Mutations in a minibinder against cytokinin riboside 5'-monophosphate phosphoribohydrolase

The target was cytokinin riboside 5'-monophosphate phosphoribohydrolase from Pseudomonadota.

Target sequence: MSAYKISHVAVYCSSSNNIDDHYFTAADELGTQMATKQWTLVYGGGGTGLMGQVATSLQKHGGRTLGITPELLKIDALINTRDDEQIITHDMATRKNKMVEVADAFVALPGGFGTLEELFEVMTLKQLGFHNKPIVIANFHGYYDKLLGFFEELYAQKFSKQTYRQLYNIASNTDSIIDYLVHYVPPDLDKHWFV

Starting minibinder sequence: SFELDRDWPRVRVRRDRDRRTGRRIIVLEAFLDDPGDRKHYHIRFPDEPGITRSFRLRSKEHILIVIIKVSRDGREVEVEVHELDARDN

Here is the predicted structure of the unmutated complex.
């Protein structure tokens, strides 16, 4: 059985500095462990919140970062950023597409509506067969418990197939995230087409 | 194609095709030869309309930021090169 190889991990997460310190501890651990795996972080290029923490922790341990930023949000980032590479896209839609294209895996840390939008998009693309890459919902400290409870309602009321639980993995700590990604076996999902 | 007209750093940017896939690519070559520290970069990436790519390249004493912009119609490639002191950054 061929192992699924990962080199680029997209991380979707909050840019807020005002959240509980224990989320920052988890982000620090993730960045540190990604560096141990020599994985490149793919992210939105921001320096604040959990987003900044993962990037900073990864870089501190010699890891590489790839920032993908829409032109509207560009400041002086092209000259003064610490990212090893930046991709500047014309708009937000192109940015999201590029993140999905370059990433081998997706991790959603705690975050707000922007994080949820990105998570649902990558889940939907997998459901539709555009990719079969691993997706992890990082349920640190139970942050996503109510969302996951609502997912069970989707399955119970048949708005989504029971097999769609295979689209993602739920992890409560960084060790579980890393373990799932390292041992990922793409599920044998039904063929989907789109047009 | 693009070549920086000076002895240091030497930066070359050209448009090409990947021999295996036939896809259009951009090739960036950069030579950051400091005394006692010689760094060579060879970077290939897709030649996509409207994309800007930025690369932070390091030597012992310098940081070189190379910005490559592909025009929205895909016809032109613009290259900017910025040099920073690595001890200050």
């Amino acid at each position: 059985m061929s192992a699924y190889k990962i080199s680029h991990v997209a991380v979707y997460c909050s840019s807020s500095n005002n959240i509980d310190d224990h989320y920052f501890t988890a982000a620090d651990e993730l960045g540190t462990q990604m560096a141990t795996k020599q994985w490149t972080l793919v992210y939105g290029g921001g320096g604040t919140g959990l987003m900044g923490q993962v990037a900073t922790s990864l870089q501190k341990h010699g890891g590489r970062t790839l920032g993908i930023t829409p032109e509207l949000l560009k400041i002086d980032a092209l000259i003064n950023t610490r990212d090893d590479e930046q991709i500047i896209t014309h708009d937000m839609a192109t940015r999201k597409n590029k993140m999905v294209e370059v990433a081998d895996a997706f991790v959603a840390l705690p975050g707000g509506f922007g994080t949820l939008e990105e998570l649902f998009e990558v889940m939907t693309l997998k459901q539709l067969g555009f990719h079969n890459k691993p997706i992890v919902i990082a349920n640190f400290h139970g942050y996503y418990d109510k969302l996951l409870g609502f997912f069970e309602e989707l399955y119970a009321q048949k708005f989504s197939k029971q097999t769609y639980r295979q689209l993602y993995n739920i992890a409560s700590n960084t060790d579980s995230i890393i373990d799932y990604l390292v041992h990922y076996v793409p599920p044998d999902l039904d063929k989907h087409w789109f047009v | 194609s693009f070549e920086l007209d000076r002895d240091w750093p030497r930066v070359r940017v050209r448009r090409d095709r990947d021999r295996r896939t036939g896809r259009r690519i951009i090739v960036l070559e950069a030579f950051l030869d400091d005394p006692g520290d010689r760094k060579h970069y060879h970077i290939r990436f897709p030649d996509e309309p409207g994309i800007t790519r930025s690369f932070r390249l390091r030597s012992k004493e310098h940081i070189l930021i190379v910005i490559i912009k592909v025009s929205r119609d895909g016809r032109e490639v613009e290259v900017e090169v910025h040099e920073l002191d690595a001890r200050d950054n």

Every structure and effect described here was computed, and none has been confirmed by experiment.

Ile51Met + Arg72Trp, made on the starting design as template, gave a large predicted loss. Binder Ile51, on the fourth strand, had rested against target Thr89, while Arg72, in a loop, had leaned on target His90 and hydrogen-bonded to it. The variant could not be placed reliably on the target. Flexible methionine may have fitted less snugly than branched isoleucine, or rigid tryptophan may have lacked arginine's reach.

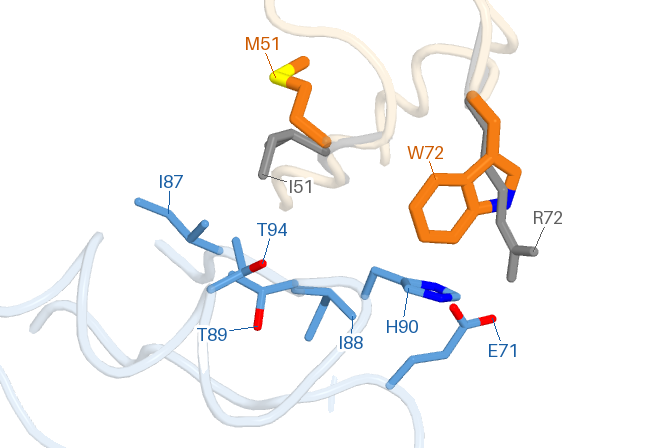
Ile51Met + Arg72Trp overlaid on the template's pose near target Ile87, Thr89 and His90, with old side chains gray, new ones orange and target residues blue. In every panel, a dashed line is a polar contact in that particular model; the discussion ignores those that don't recur across predictions.

Gly50Pro + Arg56Leu was predicted to diminish binding sharply, leaving no dependable pose. Binder Gly50 had only grazed target Ile88 and His90, but Arg56 had hydrogen-bonded to the backbone of target Ile79 and Thr81 and paired main chain to main chain with Asp84. Leucine has no side-chain donors, and proline tends to disrupt strands, so either could have been responsible.

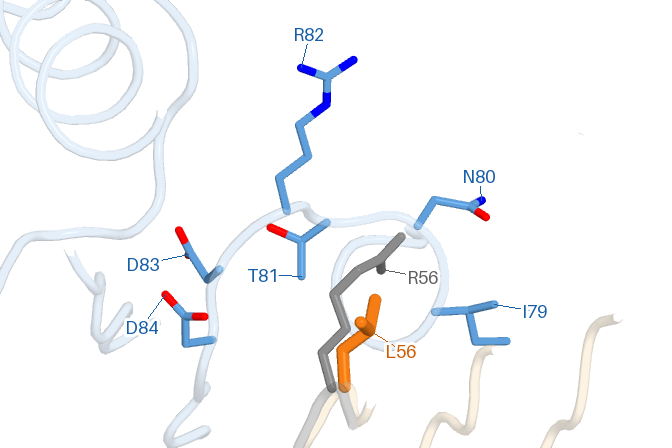
Arg56Leu overlaid on the template's pose, with target Ile79, Thr81 and Asp84.

With Thr52Arg + Arg72His, predicted binding was greatly reduced. Binder Thr52 had paired its backbone with that of target Ile88 and nestled against that residue. Arginine gave up threonine's strand-favoring branched shape, while histidine at 72 may have been too short to reach target His90. No trustworthy complex emerged to tell these explanations apart.

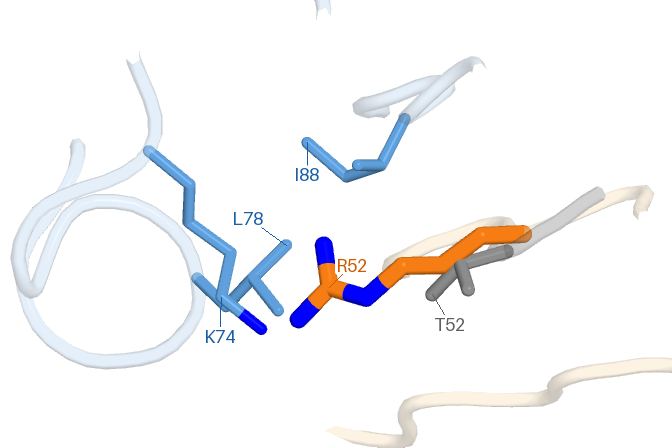
Thr52Arg overlaid on the template's pose, with target Lys74, Leu78 and Ile88.

Ser59Gly brought a predicted gain and became the template. Neither residue at this binder loop position made steady contact with the target. Elsewhere, binder Ser54 gained an additional hydrogen bond to target Gln86, and binder Arg53 came close to the like-charged target Lys98. Glycine may have let the loop relax and the adjoining strand settle, although the contacts offered no direct explanation.

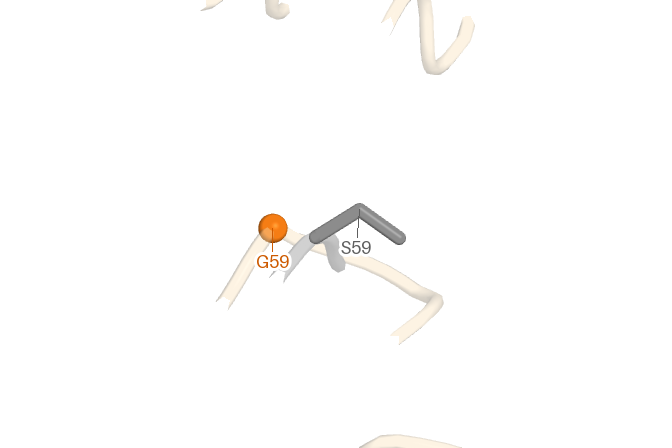
Ser59Gly, with no target residue close enough to be drawn.

Arg53Lys + Arg72Lys + Leu84Phe led to a steep predicted loss, and the binding pose became uncertain. In the template, binder Arg53 had lain against target Ile87, Arg72 against His90, and Leu84, on the sixth strand, against the helical Ile79. The lysines kept the charge but lacked arginine's flat guanidinium group, and phenylalanine added bulk. Shape may therefore have mattered at one or more of these sites.

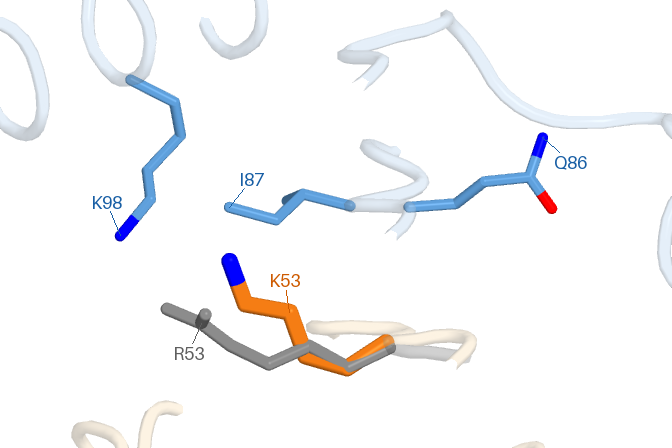
Arg53Lys overlaid on the template's pose, with target Gln86, Ile87 and Lys98.

Tyr41Phe was predicted to diminish binding severely. Binder Tyr41, on the third strand, had no lasting contact with the target, yet removing its hydroxyl left the complex without a reliable pose. The interface contacts did not explain this result.

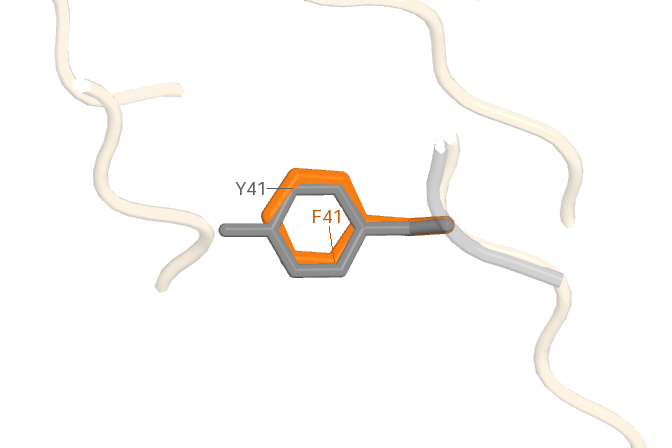
Tyr41Phe overlaid on the template's pose, with no target residue near enough to show.

Glu48Ser + Ser54Ile left predicted binding essentially unchanged, and the template was retained. Binder Glu48 had formed a salt bridge with target Lys98 from a loop uncomfortably near target Glu101; serine hydrogen-bonded to Lys98 instead. Binder Ile54 kept the backbone pairing with target Gln86 and exchanged serine's additional hydrogen bond for packing with Leu78, Gln86 and Ile88. Binder Arg23 lost a salt bridge with target Glu101, and Arg53 was no longer close to Lys98. Favorable and unfavorable changes may have canceled.

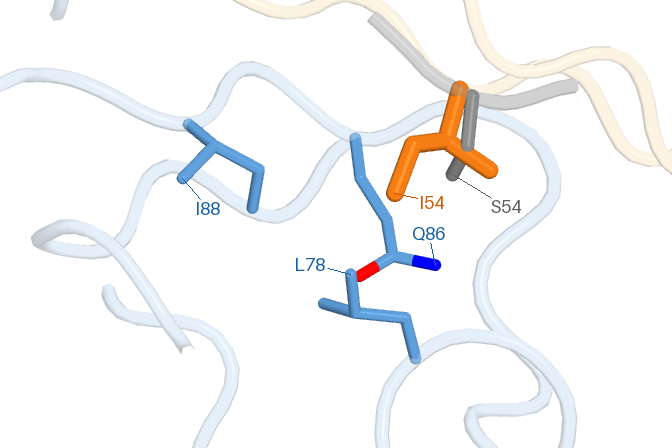
Ser54Ile, with target Leu78, Gln86 and Ile88.

For Glu48Ser + Ile51Thr + Glu80Gln, predicted binding was heavily reduced, with no credible placement on the target. Because Glu48Ser had just been tolerated in another combination, suspicion fell more on its partners. Threonine offered less nonpolar surface than binder Ile51 had presented to target Thr89. Glutamine removed a charge from the binder's sixth strand, where Glu80 had only brushed target Ile75.

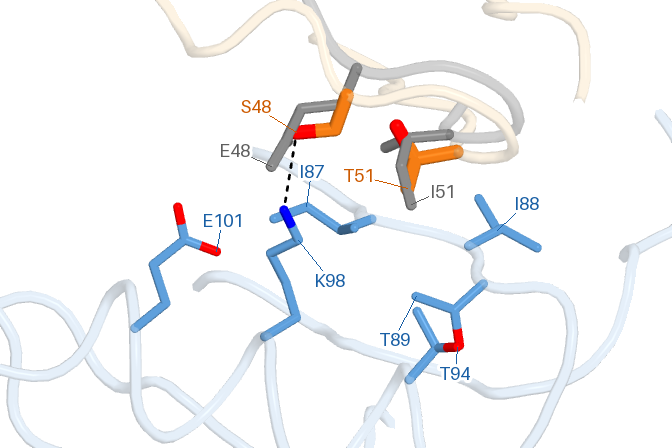
Ile51Thr + Glu48Ser, with target Thr89, Thr94, Lys98 and Glu101.

Ser54Leu + Asn89His was predicted to boost binding, and both mutations entered the template. Binder Leu54 preserved the backbone pairing with target Gln86 and replaced serine's additional hydrogen bond with packing against Gln86 and the helical Leu78. Binder loop position 89 had no steady target contact before or after. A better nonpolar fit at 54 was a plausible cause, but the two mutations were not tested separately.

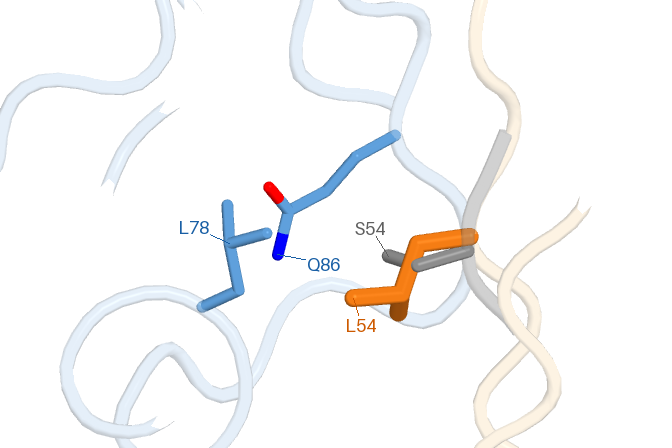
Ser54Leu, with target Leu78 and Gln86.

Ile51Tyr + Thr52Lys produced a large predicted loss. Binder Tyr51 reached beyond target Thr89 to Ile87, Thr94 and Lys98, while Lys52 kept the contacts with target Ile88 and added a salt bridge to Glu71. Binder Gly50 gained a backbone hydrogen bond to target His90, Ile67 took over from His82 against target Ile75, and Arg53 left the vicinity of target Lys98. These contacts did not account for the loss, though replacing two branched residues may have unsettled the strand. A more extensive interface was not necessarily a better one.

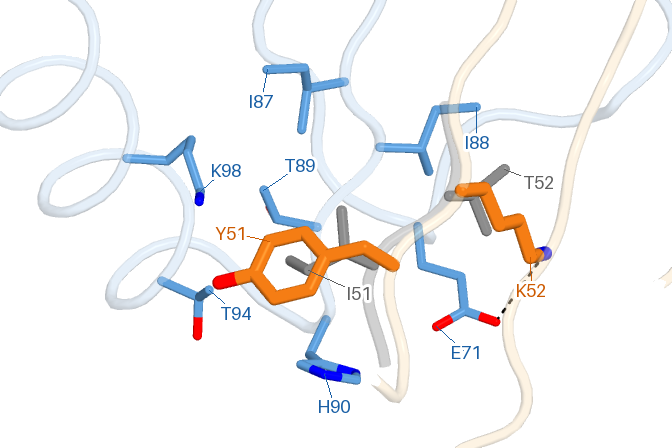
Ile51Tyr + Thr52Lys, with target Glu71, Ile87, Ile88, Thr89, Thr94 and Lys98.

Predicted binding after Arg53Gln + Ile65Lys was far lower, and no convincing pose remained. Binder Arg53 had lain against target Ile87 and, in this template, formed a salt bridge with Glu85. Glutamine removed that charge pair, though also the repulsion from target Lys98. Binder Ile65, on the fifth strand, had met target Ile79, so lysine may have been penalized for bringing a charge into a hydrophobic contact.

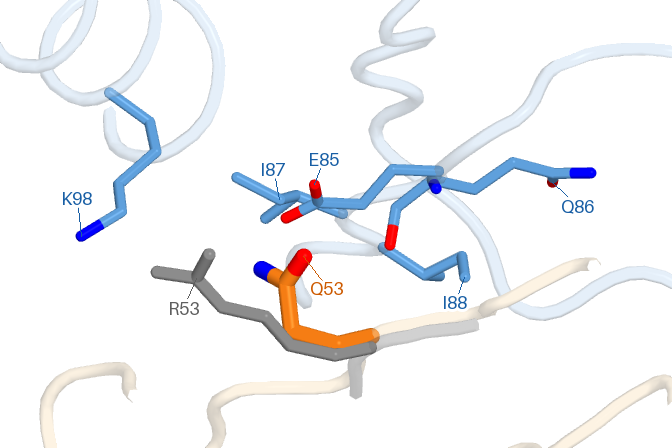
Arg53Gln overlaid on the template's pose, with target Glu85, Ile87 and Lys98.

Ile67Arg + Arg72Asn gave a predicted loss. Binder Ile67 had lightly touched target Ile75 and Leu78, and arginine kept only the faint contact with Leu78. The shorter Asn72 merely skimmed target His90, and binder His82 lost its packing with target Ile75 and Ile79. The interface seemed to have loosened at both the target's helix and its His90 loop.

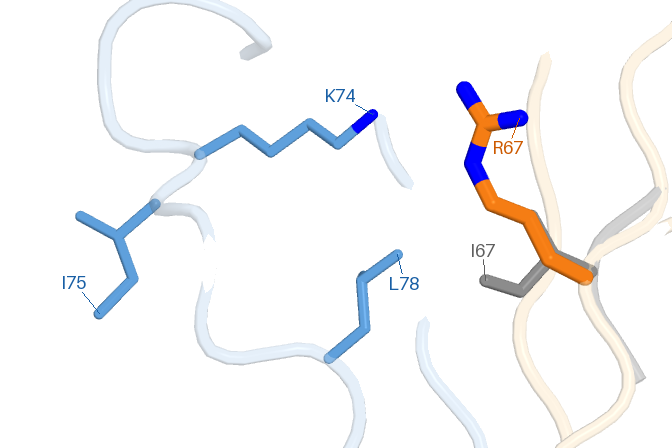
Ile67Arg, with target Lys74, Ile75 and Leu78.

Ile51Trp + Leu54His + Arg72Asn was predicted to diminish binding drastically, and the binder's position became unreliable. Tryptophan put a bulky ring where binder Ile51 had met target Thr89, and histidine put a polar ring where Leu54 had met target Leu78 and Gln86. Asparagine again shortened the side chain facing target His90. Any of the three could have contributed.

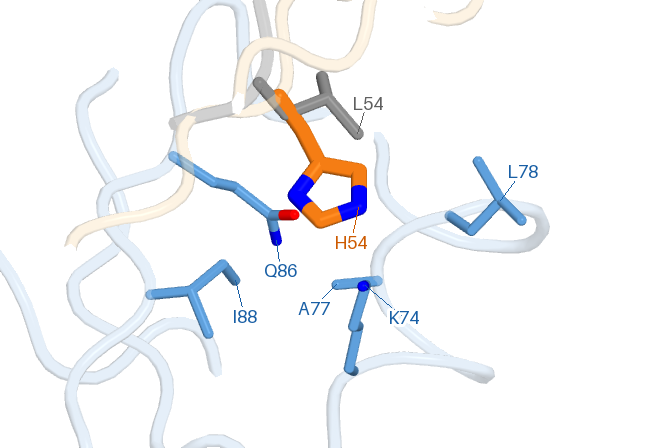
Leu54His, with target Leu78, Gln86 and Ile88.

With Leu4His + Arg38Pro + Tyr41Phe, predicted binding was improved, and all three were carried into the template. None of these binder positions, 4 and 38 in loops and 41 on the third strand, touched the target steadily before or after. The effect was presumably indirect, perhaps through proline stiffening its loop. Tyr41Phe alone had caused a large predicted loss on an earlier template, so its effect apparently depended on the surrounding sequence.

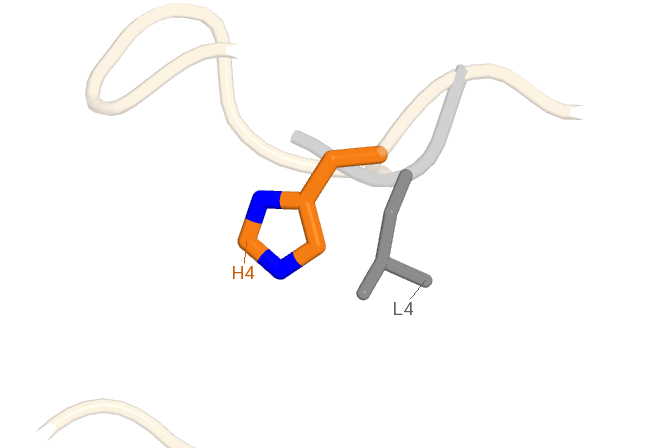
Leu4His, with no target residue within drawing range.

Phe55Thr + Arg56Leu resulted in a major predicted loss, with no well-defined pose. Binder Phe55 had covered target Glu85, which the smaller threonine could do less well. Binder Arg56 had stretched along target Arg82, Asp83 and Asp84 while hydrogen-bonding to the backbone of Ile79 and Thr81. Leucine seemed poorly suited to this polar loop, although here too it had a partner mutation.

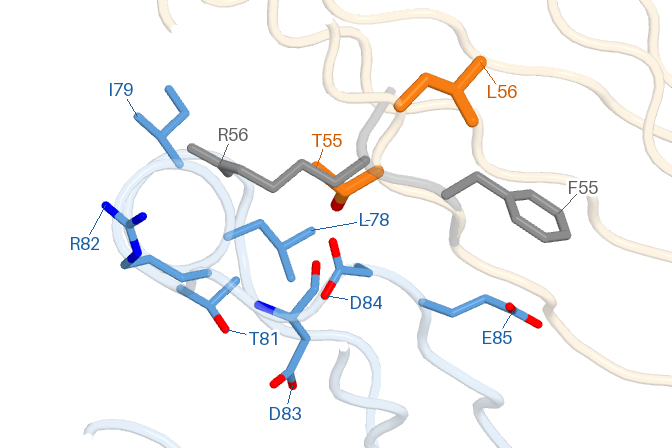
Arg56Leu + Phe55Thr overlaid on the template's pose, with target Ile79, Thr81, Arg82, Asp83, Asp84 and Glu85.

Leu54Val had no appreciable effect on predicted binding, and leucine stayed in the template. Binder Val54 kept both the backbone pairing and the packing with target Gln86 but no longer reached Leu78. The Leu78 contact thus appeared dispensable, or valine's preference for strands made up for it.

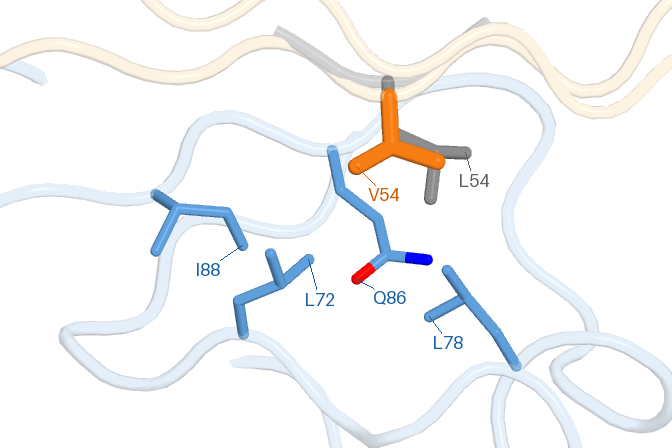
Leu54Val, with target Leu72, Leu78, Gln86 and Ile88.

Gly50Leu + Arg56Asp + His82Glu was predicted to diminish binding greatly and yielded no reliable complex. Aspartate at binder position 56 removed arginine's donors and risked repulsion from target Asp83 and Asp84. Glutamate put a charge where binder His82 had rested on target Ile75, and leucine added bulk at binder position 50, close to target Ile88 and His90. Their separate costs were unknown.

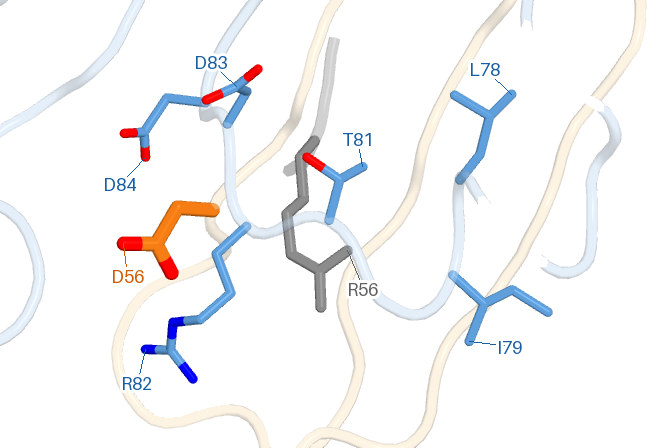
Arg56Asp overlaid on the template's pose, with target Ile79, Thr81, Arg82, Asp83 and Asp84.

The best design carried Leu4His + Arg38Pro + Tyr41Phe + Ser54Leu + Ser59Gly + Asn89His. Its interface was modelled with confidence, and its predicted binding was greatly improved over the start.

Final minibinder sequence: SFEHDRDWPRVRVRRDRDRRTGRRIIVLEAFLDDPGDPKHFHIRFPDEPGITRLFRLRGKEHILIVIIKVSRDGREVEVEVHELDARDH

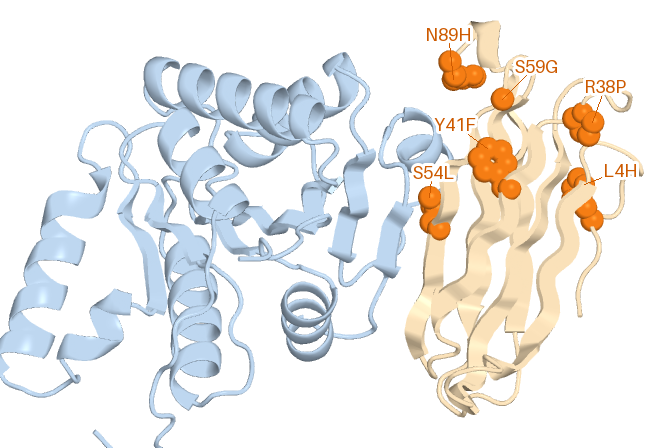
The whole final complex, with the target pale blue, the binder pale orange and side chains that differ from the start as orange spheres.

The predictions favored a binder strand paired backbone to backbone with the target, through Thr52 to target Ile88, Leu54 to Gln86 and Arg56 to Asp84. Along that strand, they favored compact, branched residues at 51 and 52, arginine at 53 over target Ile87, phenylalanine at 55 over Glu85, and an aliphatic residue at 54, where leucine and valine served about equally. Arginine at 56 suited the backbone acceptors of target Ile79 and Thr81 and the acidic loop beside them. Around the strand, the favored design held Ile65 and Leu84 against target Ile79, His82 against Ile75, and the long Arg72 against His90. The salt bridge from binder Glu48 to target Lys98 appeared replaceable.

The predictions disfavored variants that put charges against target Ile75, Leu78 or Ile79, introduced large rings at binder position 51, or replaced Gly50, Arg53, Arg56 or Arg72. Those warnings all came from combined mutations, so individual blame remained uncertain. Every predicted gain included a mutation away from the interface, which suggested preserving the paired strand while exploring the binder's loops.